The binder covers a surface of a bacterial NlpC/P60 family protein formed by one helix, several strands and the loops beside them. Nonpolar side chains lie in the middle of this patch, with charged and polar ones around its edges. Every structure and binding effect described here is computed, and none has been measured.

Target sequence: MTAARSGVGGEYKWGSAEFKSWDASGLVAWVYQDQGVQVPRTAPWTVGTRTESPQPGDLVAQDWNPDRNRWEHVGVYVGQGRMVSAVNESTGTREHPVTQTGSDPVYFDILGGQ

Starting binder, a helical minibinder of 81 residues: MSEEEVKEMMREEGFDPDEPAAQIILNLMLSMFEERPATEEDRRDFDNVIRYLARLLREEGASDSQIILEFIRFLARKLAQ

A model of the two together, with the target as the first chain:
Amino acid sequence: MTAARSGVGGEYKWGSAEFKSWDASGLVAWVYQDQGVQVPRTAPWTVGTRTESPQPGDLVAQDWNPDRNRWEHVGVYVGQGRMVSAVNESTGTREHPVTQTGSDPVYFDILGGQ
Amino acid sequence: MSEEEVKEMMREEGFDPDEPAAQIILNLMLSMFEERPATEEDRRDFDNVIRYLARLLREEGASDSQIILEFIRFLARKLAQ
């Protein structure tokens, strides 16, 4: 039961080998579940309403994959064209421009404008 | 801001920089200032939020996810200035 030491940096050690795309949806689930909204880990946008006027707190979905009928990257919008997301295992969780992690972002209102 | 500057700020406010949430917040702060230097207002704002987060963790038993959520809310407010 010494798994606690596997978290040498919060962003790097979140469960190692299974987590690149899962870490992005995991961050999103963390954010919304503390607000009382349970989101599906594989399709968190399904509980939200698409919006063309994104607000801080909205979900950002990127990298549409038509073969899997889903977006492959998600994060939380923080305004001014910027978001927070778990980018990848080596980079970790970052605050960054929406354009850094994909093109053609789609936004979903999850929390009702809070 | 450098990594050591952020860690020093955390230590001064009683927020252990080795905490998992602190490591995520550290990375978020570093990424915000890759393209521009932090102003004195930035430093004051981050110092204040770190002190608040340390209190939440220490005195109210906040979870790591609650700490990260509160920091994300702070980022949204700061960017809206």

The binder's second helix lies along the target's Thr93, Arg94 and Glu95, while its fourth runs from the target's Trp30 and Asp34 across Val84 and Val78 to Arg82. Each mutant is compared with the parent sequence, the best design up to that point.

The first mutant changes serine 31 to arginine in the binder's second helix. The serine rests against the target's Arg94 and hydrogen bonds to the backbone of its Glu95. The substitution is predicted to weaken binding. The mutant has no reliable placement on the target, but a long, positive side chain probably fits poorly so close to the target's arginine.

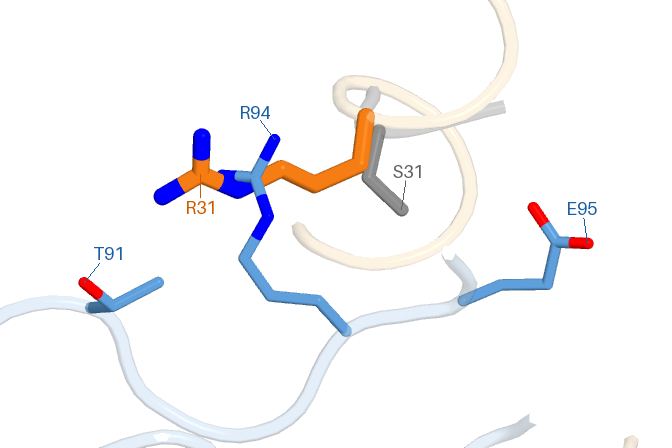
Serine 31 to arginine, overlaid on the parent's pose near the target's Thr91, Arg94 and Glu95, with the old side chain gray, the new one orange and target residues blue. Each close-up shows one of several predicted models, with close polar atoms joined by dashes; the text goes by what most predictions agree on, which may be fewer bonds.

In the fourth helix, serine 65 to tryptophan replaces a residue that touches the target's Trp30 and hydrogen bonds to its Asp34. Weaker binding is predicted, and the complex cannot be modelled with confidence. The hydroxyl is gone, and the large ring may find no room in its place.

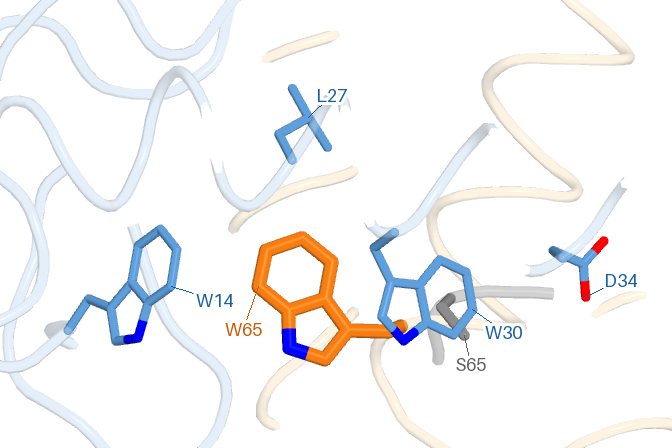
Serine 65 to tryptophan, with the target's Trp14, Leu27, Trp30 and Asp34.

Further along that helix, alanine 76 to lysine alters a contact with the target's Pro56 and Val78. This is also predicted to weaken binding. The pose is uncertain, though a long, charged side chain seems ill suited to a close, nonpolar contact.

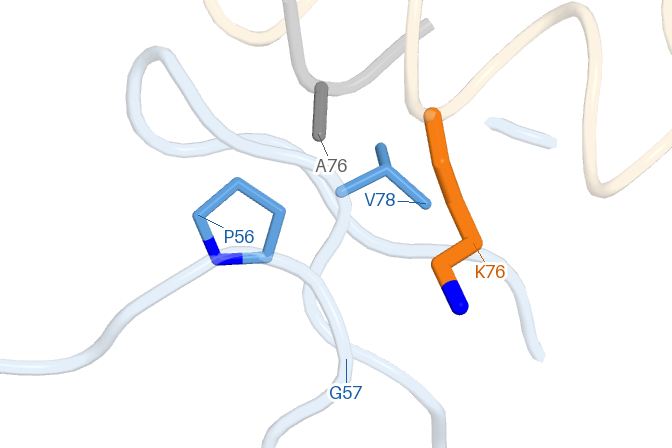
Alanine 76 to lysine, with the target's Pro56, Gly57 and Val78.

Isoleucine 24 to aspartate changes a second-helix residue that only grazes the target's Gly10, Trp30 and Thr93. Predicted binding weakens, again without a dependable pose. Such light contacts explain little, but a charge may be costly beside the tryptophan, or the isoleucine may support the binder's own fold.

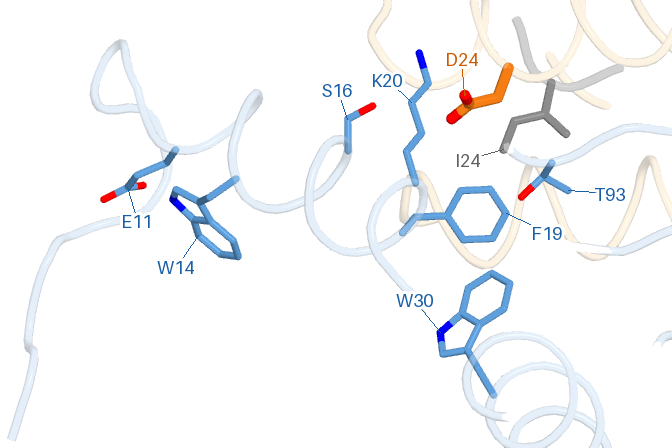
Isoleucine 24 to aspartate, with target residues including Trp14, Trp30 and Thr93.

Isoleucine 68 to phenylalanine involves a fourth-helix residue with no consistent target contact. The substitution is predicted to strengthen binding greatly, and the mutant becomes the parent sequence. The ring packs against the target's Trp30, Val31 and Val84, apparently filling a hydrophobic space that isoleucine cannot reach. As the binder shifts, its Ile72 gains the target's Val78, and its Arg73 gives up a hydrogen bond to the target's Gln35.

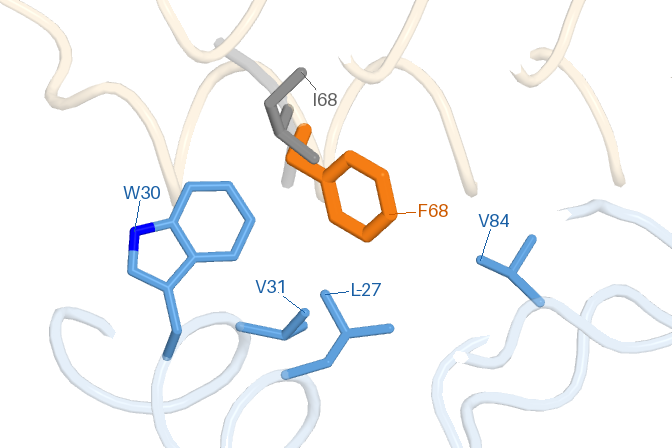
Isoleucine 68 to phenylalanine, with the target's Leu27, Trp30, Val31 and Val84.

Next door, leucine 69 to glycine removes a side chain lying against the target's Val31 and Gln35. The prediction is much weaker binding. Glycine barely reaches the target's Asp34, the binder moves, and its Ser63 and Ser65 lose their hydrogen bonds to that aspartate. The leucine probably holds this end of the helix in position, and glycine may also loosen the helix itself.

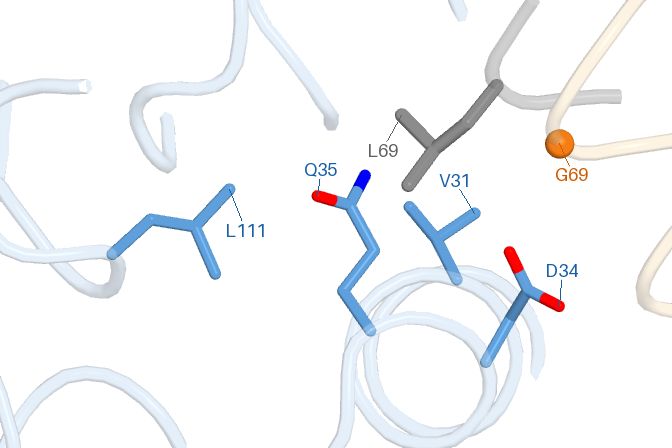
Leucine 69 to glycine, with the target's Val31, Asp34, Gln35 and Leu111.

Near the start of the fourth helix, aspartate 64 to glutamate lengthens a side chain that touches the target's Tyr12. Predicted binding is essentially unchanged, so the parent sequence stays. In a shifted pose the glutamate brushes the target's Trp30, suggesting that the tyrosine contact contributes little.

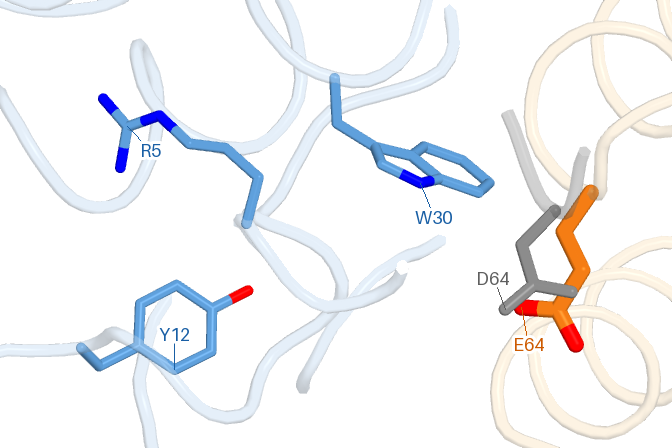
Aspartate 64 to glutamate, with the target's Arg5, Tyr12 and Trp30.

Another fourth-helix mutant combines arginine 73 to methionine with leucine 75 to glutamate. The arginine skims the target's Gln35 and Leu111, and the leucine sits on its Val78. The pair is predicted to leave binding about the same and is not kept. Methionine meets the target's Pro56, while glutamate lands near the like charge of the target's Glu95. The pose shifts, and the binder's Met32 loses that same target residue. A gain and a penalty may cancel, but neither substitution is tested alone.

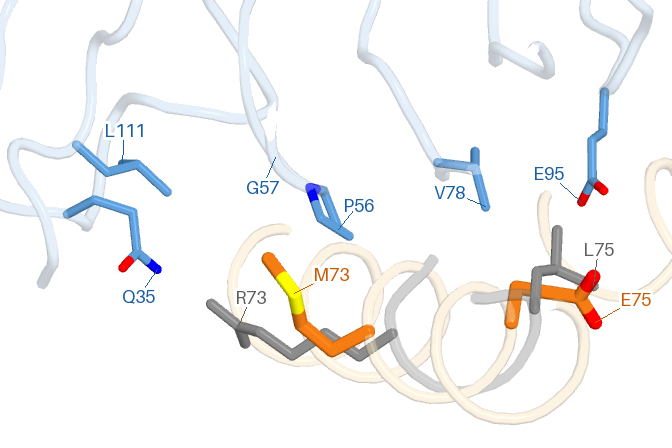
Arginine 73 to methionine and leucine 75 to glutamate, with target residues including Pro56, Val78 and Glu95.

Alanine 76 to isoleucine revisits the binder residue that, in this parent sequence, rests on the target's Pro56. It is predicted to weaken binding sharply. Isoleucine makes only glancing contact with the target's Val31, Pro56, Gly57 and Val76. The binder is displaced, losing both serine hydrogen bonds to the target's Asp34 and the contact between its own Leu28 and the target's Val84. Taken with the lysine result, this suggests that bulk is the problem here, even without charge.

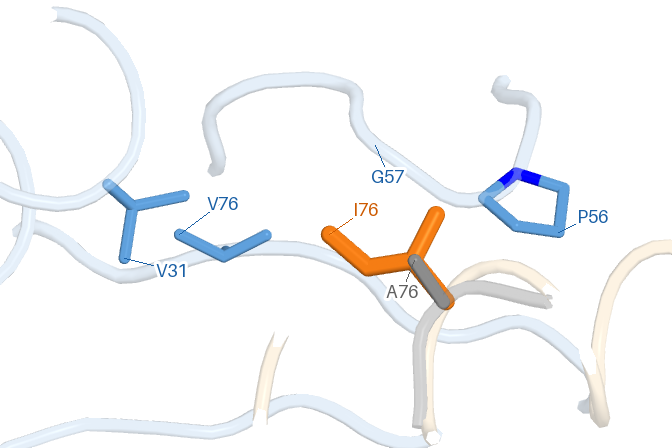
Alanine 76 to isoleucine, with the parent overlaid on the mutant's pose beside the target's Val31, Pro56, Gly57 and Val76.

Back in the second helix, leucine 28 to valine shortens a side chain touching the target's Val84, Thr93, Arg94 and Glu95. Stronger binding is predicted, and this mutant takes over as the parent sequence. Valine keeps the contacts with Thr93 and Arg94. The binder's Ile24 now meets the target's Thr93 and its Ser65 the target's Gln33, although its Leu79 leaves the target's Gln80. A smaller nonpolar residue may let the helix sit more comfortably against the strand.

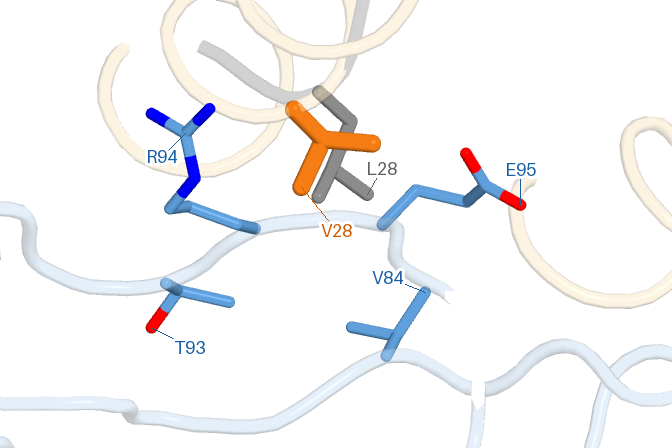
Leucine 28 to valine, with the target's Val84, Thr93, Arg94 and Glu95.

Glutamine 23 to proline is paired with serine 31 to aspartate, both in the second helix. The glutamine lightly touches the target's Trp14 and Gly15, and the serine still contacts the target's Arg94 and hydrogen bonds to the backbone of its Glu95. Together they are predicted to weaken binding. Proline packs against the target's Trp14 and Phe19, and aspartate forms a salt bridge with its Arg94. However, the backbone hydrogen bond disappears, the binder's Val28 moves from the target's Thr93 and Arg94 to Glu95, and the binder's Met32 loses Glu95. These losses may outweigh the gains, or proline may strain the helix; either substitution could be responsible.

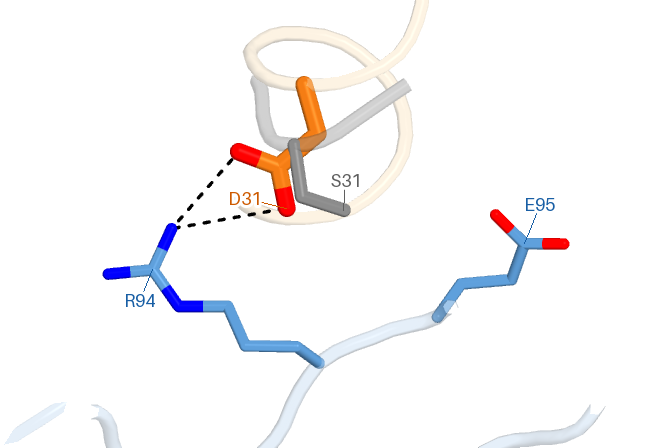
Serine 31 to aspartate, with the target's Arg94 and Glu95.

Early in the same helix, proline 20 to alanine accompanies glutamine 23 to tryptophan. The proline has no lasting target contact, and the glutamine sits at the fringe of the target's Trp14 and Gly15. The predicted effect is weaker binding. Both new residues merely brush the target's Tyr12, and in the shifted pose the binder's Val28 trades the target's Thr93 for Val84. The tryptophan seems to find no pocket, but the contacts do not show which substitution does the harm.

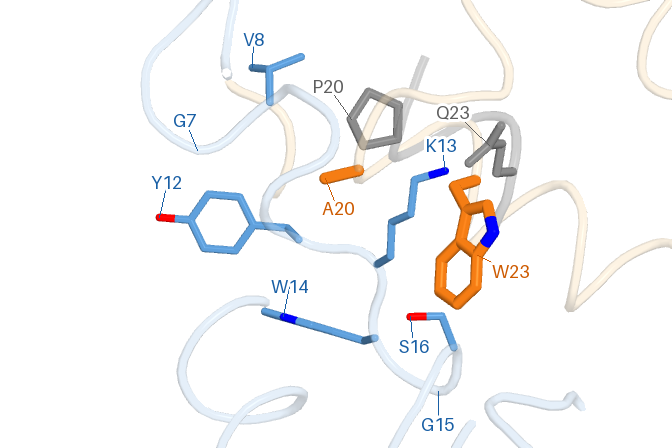
Proline 20 to alanine and glutamine 23 to tryptophan, with target residues including Tyr12, Trp14 and Gly15.

In the loop before the fourth helix, serine 63 to aspartate replaces a hydrogen bond partner of the target's Asp34. Binding is predicted to weaken greatly. The new carboxylate lies close to the target's, so repulsion likely takes the place of a favorable interaction. A new contact between the binder's Asp64 and the target's Trp30 does not compensate.

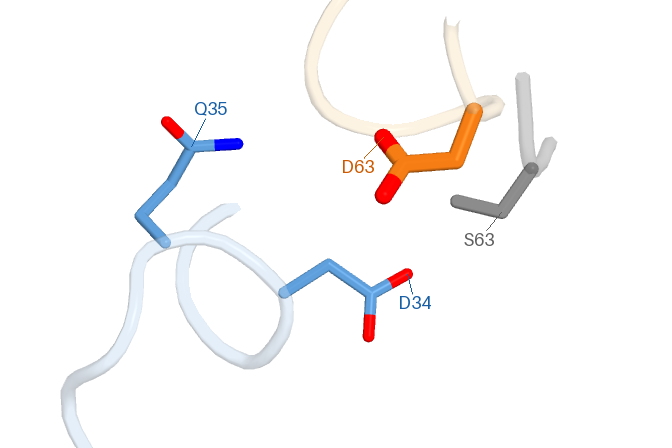
Serine 63 to aspartate, with the target's Asp34 and Gln35.

Glutamine 23 to arginine changes, on its own, the binder residue that grazes the target's Trp14 and Gly15. Predicted binding holds about level, and the parent sequence is retained. Arginine makes no stable target contact, so the glutamine's light touch appears dispensable.

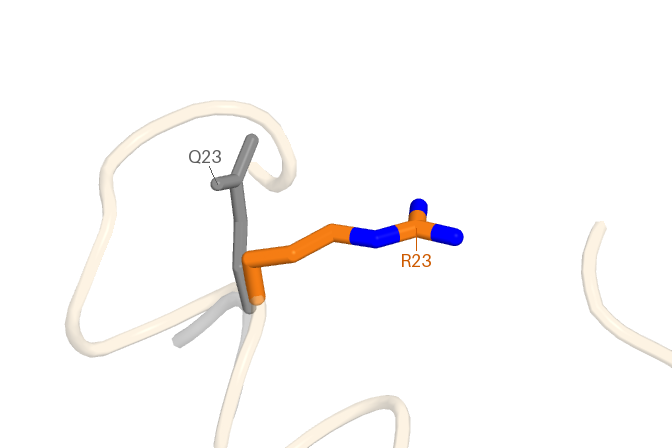
Glutamine 23 to arginine, with the parent overlaid on the mutant's pose and no target residue near enough to draw.

Glutamate 41 to glutamine removes a charge in the third helix, where the binder has no regular contact with the target. No appreciable change in binding is predicted, and the substitution is not adopted. The pose shifts and the binder's Ser65 gains the target's Val31, but the glutamine itself remains off the interface, which probably explains the indifference.

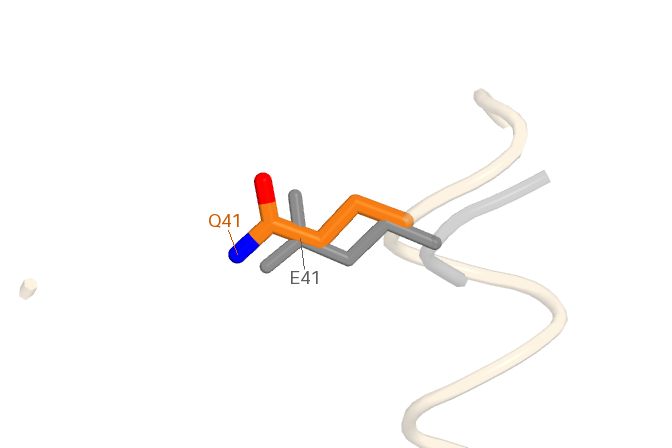
Glutamate 41 to glutamine, with no target residue near enough to draw.

Valine 28 to glutamine puts a polar group where the binder meets the target's Thr93 and Arg94. This is predicted to weaken binding considerably. Glutamine lies against the target's Glu95 and hydrogen bonds to its backbone, while the binder's Met32 loses that residue. The new bond may not repay the cost of burying an amide. Across leucine, valine and glutamine, the position appears to prefer something compact and nonpolar.

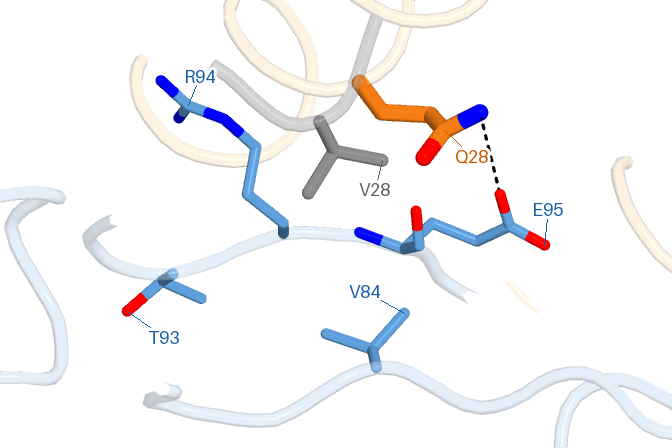
Valine 28 to glutamine, with the target's Val84, Thr93, Arg94 and Glu95.

Asparagine 27 to aspartate comes together with alanine 76 to glycine. The asparagine, in the second helix, hydrogen bonds to the backbone of the target's Thr91 and Thr93, and the alanine rests on its Pro56. The pair is predicted to strengthen binding, and both substitutions enter the parent sequence. Aspartate now only skims the target's Thr93, and glycine its Pro56 and Val78. The binder's Val28 exchanges the target's Thr93 and Arg94 for Val84, and its Ser63 and Ser65 gain packing against the target's Asp34 and Val31, respectively. Glycine may let the fourth helix settle closer, consistent with the results for larger residues there, but neither substitution can be credited alone.

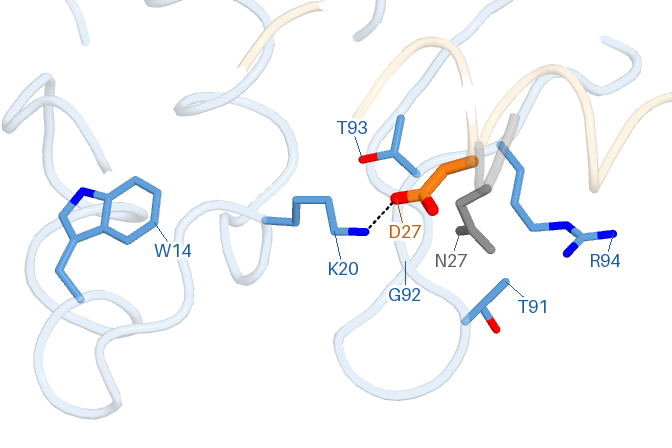
Asparagine 27 to aspartate, with target residues including Lys20, Thr91, Thr93 and Arg94.

That mutant is the best design overall. It carries isoleucine 68 to phenylalanine, leucine 28 to valine, asparagine 27 to aspartate and alanine 76 to glycine. Its interface is modelled with confidence, and it is predicted to bind far more strongly than the starting binder.

Final sequence: MSEEEVKEMMREEGFDPDEPAAQIILDVMLSMFEERPATEEDRRDFDNVIRYLARLLREEGASDSQIFLEFIRFLGRKLAQ

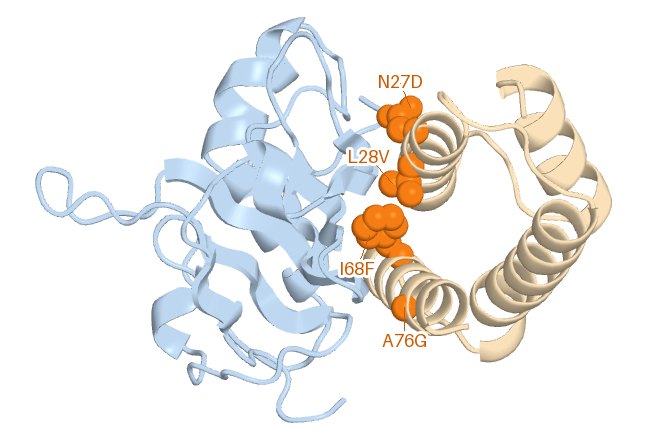
The final complex, with the target pale blue, the binder pale orange and the side chains that differ from the start as orange spheres.

For this target, the predictions favor an aromatic ring at binder position 68, against the target's Trp30, Val31 and Val84. Nonpolar residues support it: the binder's Leu69 on the target's Gln35, its Ile24 on the target's Trp30, and its Ile72 among the target's Pro56, Val76, Val78 and Val84. Binder position 28 does best with a compact hydrophobic side chain, and position 76 with alanine or glycine.

At the edges, the predictions favor small hydrogen bond donors, with serines at binder positions 63 and 65 facing the target's Asp34 and another at 31 reaching the backbone of the target's Glu95. The binder's Glu34 keeps a salt bridge with the target's Arg94, though its contribution is untested. Binder positions 23, 41 and 64 tolerate the polar substitutions tried singly. The changes to avoid in the binder are bulk at 31, 65 or 76, a negative charge at 24 or 63, a long polar side chain at 28, and loss of the side chain at 69.